Tuning a minibinder against a transglycosylase SLT domain

The target is a transglycosylase SLT domain-containing protein from an Acidimicrobiia bacterium, and the sequence used here may be just one domain of it. The site is a helix rich in aromatic side chains, together with the loops around it. Facing it is an 87-residue minibinder.

Target sequence: MSAVMLGALSYMSASSQSIYPAEVERWRALVLEVFPEDEVHDVLSVMECESYGDPSVRYMEEWGQESVGLLQINEGWLTGWGDEEWAVRGHDGQSVNLEDPSTNLRAAAFIRHYERVNEKDDWSQWACQP

Starting binder: MKVDELIEEVREAILNNEDKVDFEDGDKKIEVYILKTPHIILIIKINGKVFPSIELMLKKFEDEEEYIDDVLDNFKDRLLKALEKVK

Here is the predicted structure of the unmutated complex.
């Protein structure tokens, strides 16, 4: 075993040493592009429970809207739950594709920051908790 | 109105990795909450009321200064709309 492998084993940072499935672990680099480094564990934990790392997962909620993608963002956010001022929108009116991994994670980061500003638990909008 | 002064305080806070700007303008207490992920997320609170500034920055920027300028242009538009609603 090389010195590089020994370092990886002692730190538990390699995907083969991860507590997450490979399907989820593959998104670590993208999560780091969107969330602070110290939150990556929480994000991957929620992702595993919500979608198992599948960006195409859709779940029809009881109220008739779908939750979509890696972090299961509800499509109600795209209309602001009936209040256009709260709608998650793309810059300059670009359409928002919640199946796009980067877009899904960015929407989640915004929603979570909004929860924090309202003095709620960071993950209160998610059934799965880190 | 001192909108440009607030915008410059927010720019400085982003550059100094601060997470909040408090600003007073007459009878308005403005709080700007800053989350600096690889993306910059700003949320406005005026006299305790949260005003959404929810637009996803789907555009890639190679220059941090250009990115911050774009973020602040969007923020300014949102701030002006929020100020109109407080009256």
């Amino acid at each position: 075993m090389s010195a590089v492998m020994l370092g990886a084993l002692s730190y538990m940072s390699a995907s083969s040493q991860s507590i997450y499935p490979a399907e989820v672990e593959r998104w670590r680099a993208l999560v780091l592009e969107v969330f602070p480094e110290d939150e990556v564990h929480d994000v991957l934990s929620v992702m595993e429970c919500e979608s198992y790392g599948d960006p195409s997962v859709r779940y029809m909620e009881e109220w008739g809207q779908e939750s979509v993608g890696l972090l299961q963002i509800n499509e109600g956010w795209l209309t602001g739950w009936g209040d256009e001022e709260w709608a998650v929108r793309g810059h300059d009116g670009q359409s928002v594709n919640l199946e796009d991994p980067s877009t899904n994670l960015r929407a989640a980061a915004f929603i979570r920051h909004y929860e924090r500003v309202n003095e709620k638990d960071d993950w209160s909008q998610w059934a799965c908790q880190p | 109105m001192k909108v440009d002064e607030l915008i410059e305080e927010v720019r400085e806070a982003i550059l100094n990795n601060e997470d909040k700007v408090d600003f007073e303008d007459g009878d308005k207490k403005i709080e700007v909450y800053i989350l600096k992920t690889p993306h910059i997320i700003l949320i406005i609170k005026i006299n305790g009321k949260v005003f959404p500034s929810i637009e996803l920055m789907l555009k890639k920027f190679e220059d941090e200064e250009e990115y911050i300028d774009d973020v602040l242009d969007n923020f300014k538009d949102r701030l002006l709309k929020a100020l109109e609603k407080v009256k």

At the outset, the binder's second and third strands lie against the target helix that carries F110, H113 and V117. The binder loop between those strands meets target residues E33 to P36, while a longer loop runs past the target's W86, V88 and H91.

Every structure here is a prediction, and every verdict on binding is computed from those structures, not measured. Each step changes the parent sequence, meaning the best design so far, and only a variant that ranks better replaces it. All changes are to the binder.

What happens with Y33R on the second strand and D70S on the second helix? Computed binding goes down. The binder's Y33 rests against target V117, while its D70 only grazes target H91. Trading an aromatic ring for a flexible, charged chain may spoil the hydrophobic contact, but the variant has no reliable modelled pose, and either change could be responsible.

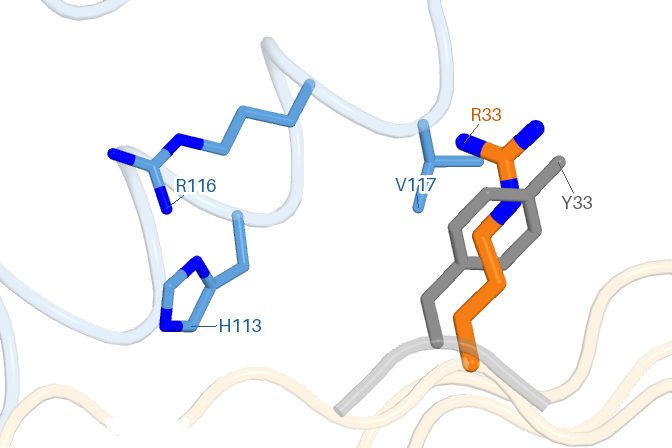
Y33R near target H113, R116 and V117, with the old side chain in gray, the new one in orange and target residues in blue. Throughout, dashed lines are the polar contacts of just the one model drawn; only those that persist from model to model count as bonds in the text.

How does the binder fare with L56N in the long loop, plus D70L? It ranks worse, again without a dependable pose. The binder's L56 nestles among target V88, V96, R106, A107 and F110, and its backbone hydrogen bonds with R89 and H91. A polar asparagine probably suits that largely greasy pocket poorly, although D70L could contribute too.

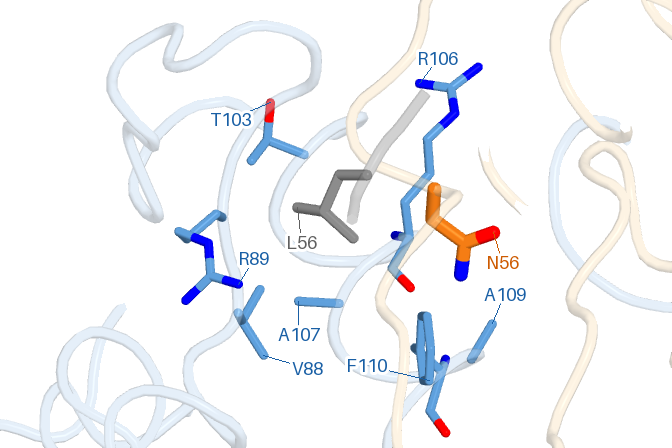
L56N, with the variant laid onto the earlier pose, near target V88, R106, A107 and F110.

What about Y33F together with M57N? Predicted affinity rises, and both changes enter the parent sequence. Phenylalanine keeps the contact with target V117, so the tyrosine hydroxyl seems dispensable. At binder position 57, methionine's contact with target H91 gives way to a backbone hydrogen bond to target R106. The gain can't be assigned to either change alone.

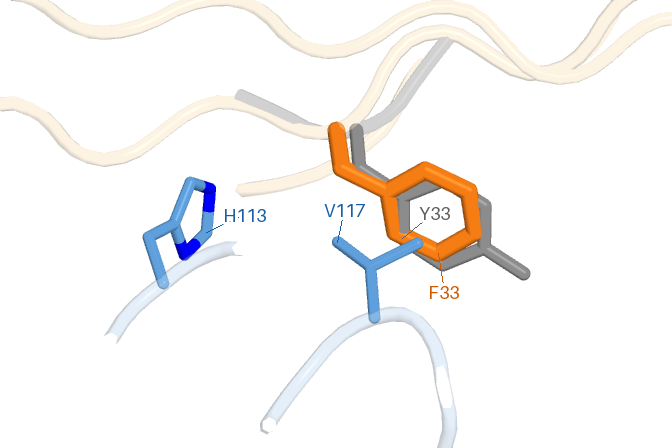
Y33F beside target H113 and V117.

Where do the loop changes P38D and L58F lead? Together they are expected to hurt. The binder's new D38 forms a salt bridge with target R106 and a backbone hydrogen bond with target E33, but also brings its negative charge close to that glutamate. Binder F58 adds target Q94 to the leucine's contact with T103. Meanwhile, binder L56 loses target F110 and binder N74 loses its hydrogen bond to target H91, which may outweigh the additions.

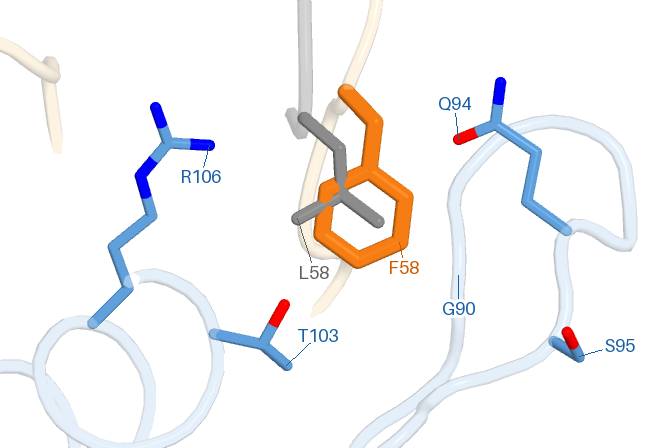
L58F near target G90, Q94, T103 and R106.

What do K45Q on the third strand and F51L in the long loop do? Computed binding drops sharply, and the complex can't be modelled with confidence. Binder K45 only brushes target V117, and binder F51 has just a light touch on target E85 and Y114. Such faint contacts don't explain the result, though these residues might help maintain the binder's own shape.

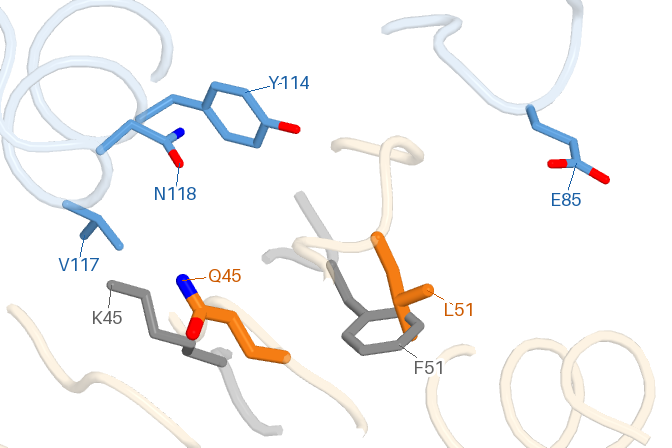
K45Q and F51L near target E85, Y114, V117 and N118.

How does I54S play out by itself? Predicted affinity falls. The binder's isoleucine leans on target V88 and F110 and shares a backbone hydrogen bond with R89. Serine retains only a glancing touch on F110, and nearby binder L56 loses that ring too. A bulky hydrophobic side chain here appears to hold the loop against the target.

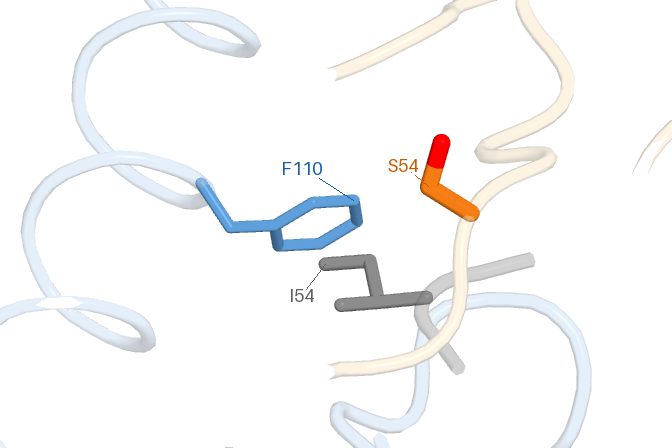
I54S beside target F110, with the old binder laid onto the new pose.

What comes of combining L35V, T37V and L58R? The design ranks far worse and has no trustworthy pose. In the parent sequence, L35 contacts target P36 and H113, L58 contacts target T103, and T37 hydrogen bonds to the backbone of target V34. Valine resembles threonine in shape but lacks its hydroxyl, so losing that bond is one plausible cause among the three changes.

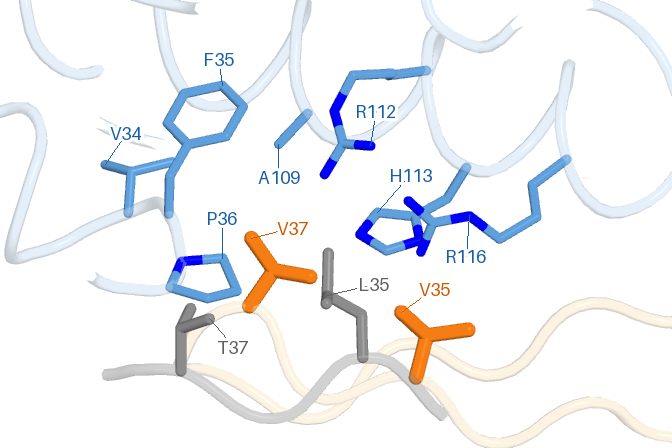
T37V and L35V near target V34, F35, P36 and H113.

And the chemically conservative trio K45R, E55Q and L56I? Computed binding goes down, with the binder's placement left uncertain. Before the changes, binder K45 skims target V117, binder E55 hydrogen bonds to target H91, and binder L56 occupies the pocket by target V88 and F110. Isoleucine branches closer to the backbone than leucine and may fit there less well, but this step doesn't isolate it.

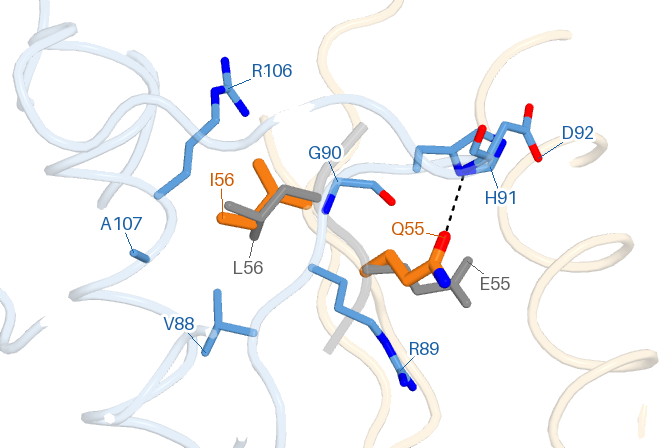
L56I and E55Q near target V88, R89, H91 and R106.

What does H39Q do alone? It is expected to hurt. The binder's histidine lies against target V34 and R106, whereas glutamine offers a hydrogen bond to R106 without that packing. Binder L35 also loses target P36, and binder E55 loses its bond to target H91. In this setting, the new bond apparently fails to make up for the losses.

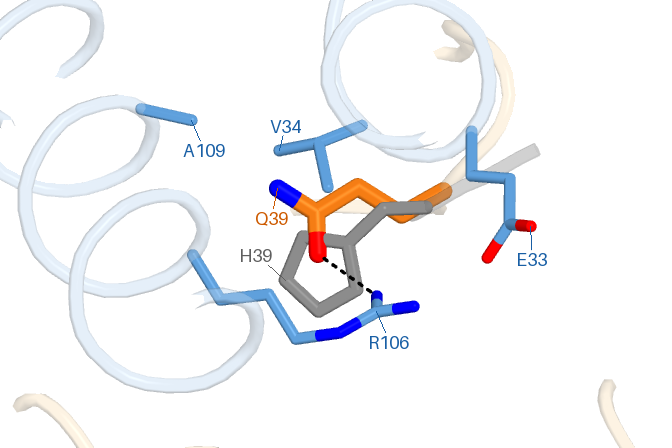
H39Q near target E33, V34, R106 and A109.

How do E55D, L58I and N74I fare as a group? Predicted affinity falls. Both the binder's E55 and its N74, on the second helix, hydrogen bond to target H91. The shorter aspartate loses its bond, and I74 can touch the histidine but has no polar group to offer. Binder I58 gives up target T103, and binder I54 comes away from target V88 and R89, suggesting a loosening of the whole loop.

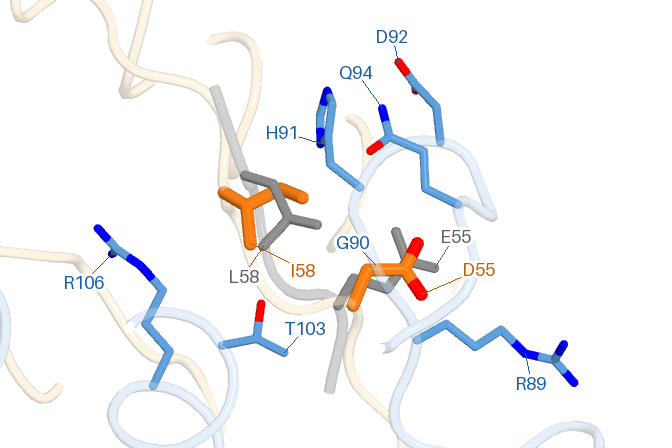
L58I and E55D near target R89, H91, Q94 and T103.

What if P38D and H39Q are combined with L35E? The design ranks better, and all three are carried forward. Binder E35 forms a salt bridge with target R112 and keeps the contact with H113, despite sitting near the target's acidic E39. Binder D38 pairs with target R106, while binder Q39 hydrogen bonds to that arginine's backbone and touches target F110.

The two acids plausibly complement the target's arginines. H39Q ranks worse alone, as does P38D alongside L58F, so context seems to matter, but L35E is never tested separately and can't take sole credit.

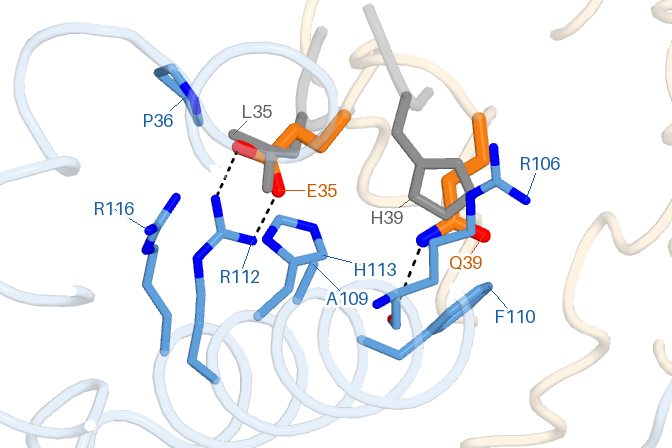
L35E and H39Q near target R106, F110, R112 and H113.

What is the effect of I41H on the third strand? Computed binding stays about level, and the parent sequence keeps isoleucine. That side chain contacts target A109, F110 and H113. Histidine exchanges A109 for Y114 and adds a hydrogen bond to H113. Elsewhere, binder Q39 and N57 lose their bonds to target R106, and binder K45 loses a salt bridge to target E119, so gains and losses may cancel.

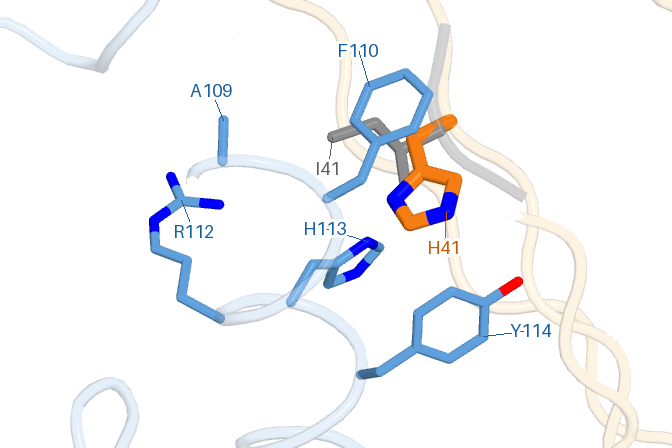
I41H near target A109, F110, H113 and Y114.

What about I43A, further along the same strand? Predicted affinity rises sharply, and alanine joins the parent sequence. The isoleucine touches target H113, Y114 and V117, and alanine still reaches the last two. New hydrogen bonds appear, from the backbone of binder L42 to target Y114 and between the backbones of binder D38 and target E33. The smaller side chain probably lets the strand settle more comfortably against the target helix.

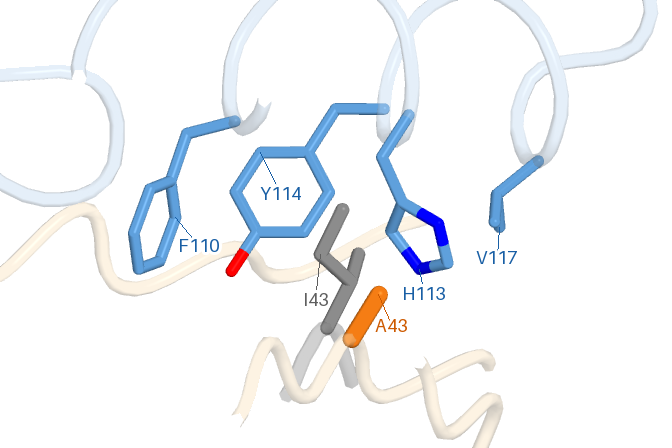
I43A near target F110, H113, Y114 and V117.

How does the long loop respond to P52H and L58Q? Computed binding goes down steeply. The binder's proline sits against target E85, W86 and Y114, but histidine contacts F110 instead. At binder position 58, glutamine only skims target G90, Q94 and T103, where leucine makes firm contact. Binder A43 also loses target Y114. Both changes put polar groups in place of nonpolar ones, and either could unseat the loop.

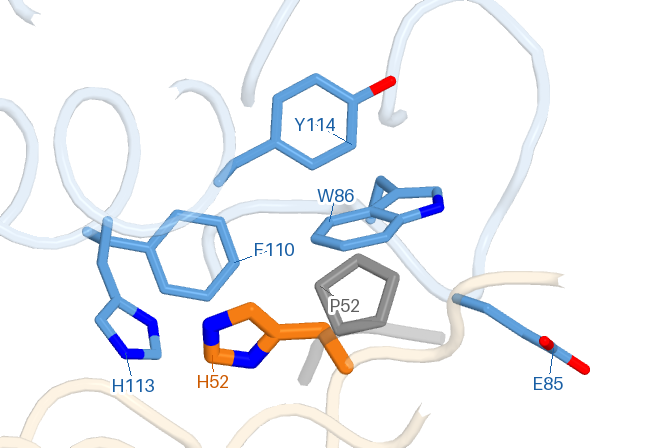
P52H near target E85, W86, F110 and Y114.

What follows from T37M with K45F? The pair is expected to hurt badly. Binder T37 hydrogen bonds to the backbone of target V34 and touches V34, F35 and P36, of which methionine keeps only P36. Binder K45 by now hydrogen bonds to the backbone of target V117 and forms a salt bridge with E119, while phenylalanine merely rests on V117. Losing directional, polar links at both positions is a likely explanation.

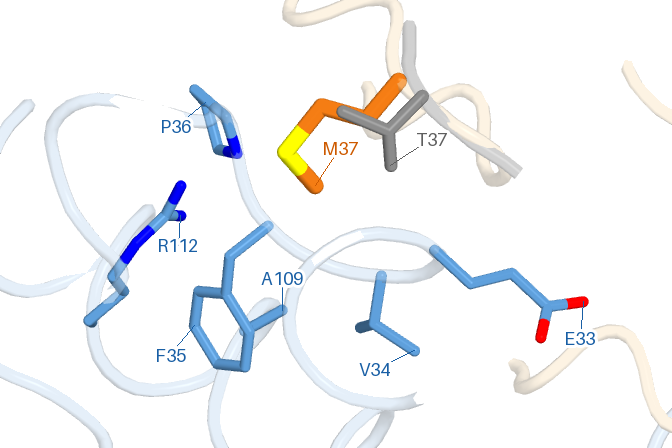
T37M near target E33, V34, F35 and P36.

Where do I54A, L58P and R78A leave the design? It ranks worse. Binder I54 reaches target W86, V88, F110 and Y114, but alanine keeps only F110 and loses the backbone bond with R89. Binder P58 retains none of the leucine's firm contacts. Removing R78 from the binder's second helix takes a positive charge away from target R89, yet any relief seems outweighed. The loss of packing at position 54 echoes I54S.

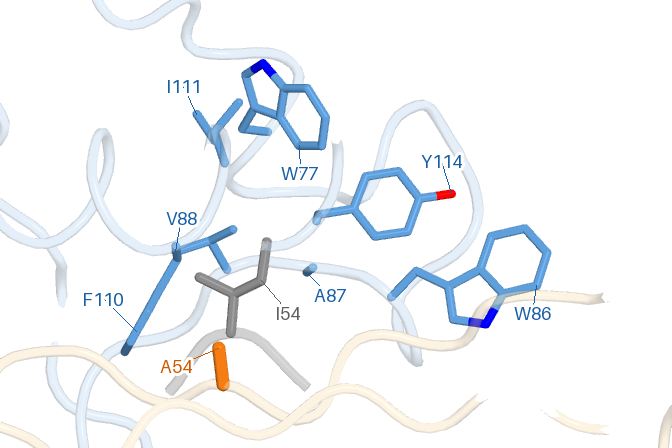
I54A near target W86, V88, F110 and Y114.

What happens when L58F is paired with D22E on the first strand? Computed binding goes up, and both changes are kept. Binder position 22 has no lasting target contact with either acid. Binder F58 holds on to target Q94 but gives up G90 and T103, while binder N57 gains target H91 and binder L42 loses its bond to target Y114. These contacts don't account for the improvement. L58F also appears in an earlier pair that ranks worse, so phenylalanine is no general rule here.

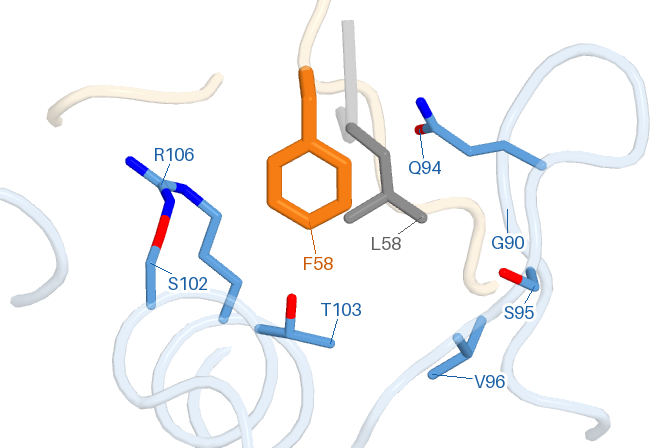
L58F near target G90, Q94, T103 and R106.

How do E35D and K85R, which both preserve charge, turn out? Predicted affinity falls a long way. Both salt bridges survive, binder D35 with target R112 and binder R85 with target E85. However, the aspartate trades target P36 for H113, and binder T37 loses its hydrogen bond to target V34 along with its packing against V34 and F35. The shorter acid may pull that loop out of position, though K85R can't be excluded.

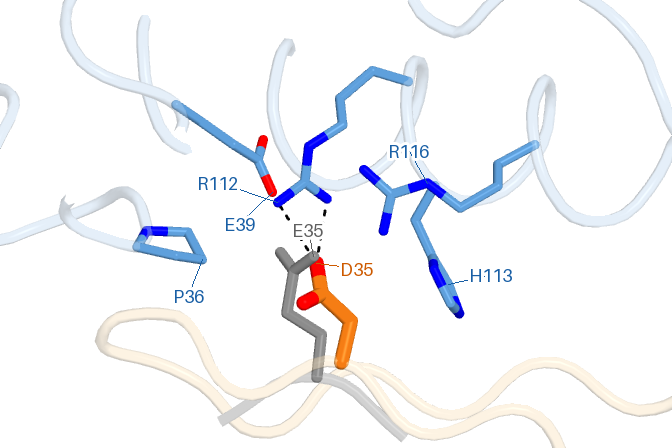
E35D near target P36, E39, R112 and H113.

The best design overall carries D22E, Y33F, L35E, P38D, H39Q, I43A, M57N and L58F. It ranks far better than the starting binder, and its interface is predicted with confidence.

Final binder: MKVDELIEEVREAILNNEDKVEFEDGDKKIEVFIEKTDQIILAIKINGKVFPSIELNFKKFEDEEEYIDDVLDNFKDRLLKALEKVK

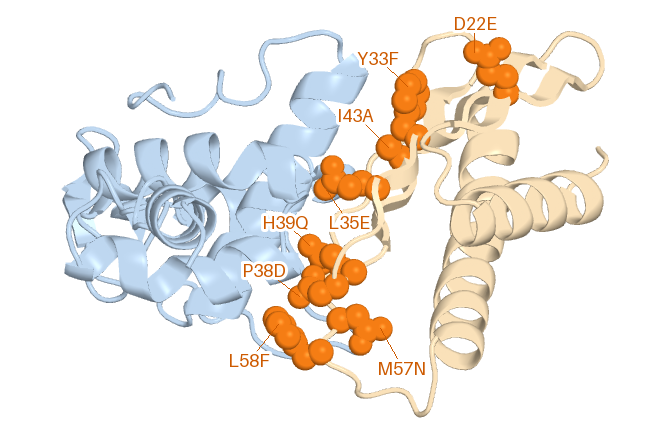
The final complex, with the target in pale blue, the binder in pale orange and side chains that differ from the start as orange spheres.

So what does this target want? Along its central helix, the predictions favor nonpolar side chains of the right size: binder F33 against target V117, binder I41 against target F110 and H113 (histidine does about as well), and above all a small alanine at binder position 43 facing target Y114 and V117. In the long loop, they favor binder P52, I54 and L56 covering the surface formed by target W86, V88, F110 and Y114, with backbone hydrogen bonds to target R89 and H91.

Around that core, they favor well-placed polar groups: binder T37 bonding to the backbone of target V34, and binder E35, K45, E55 and K85 pairing with target R112, E119, R89 and E85 respectively. These preferences are less certain, since they rest on steps with several changes at once.

The predictions argue against small side chains at binder position 54 and, more tentatively, against polar replacements at 52 and 56, removing the hydroxyl at 37 or the charge at 45, and shortening the glutamates at 35 and 55.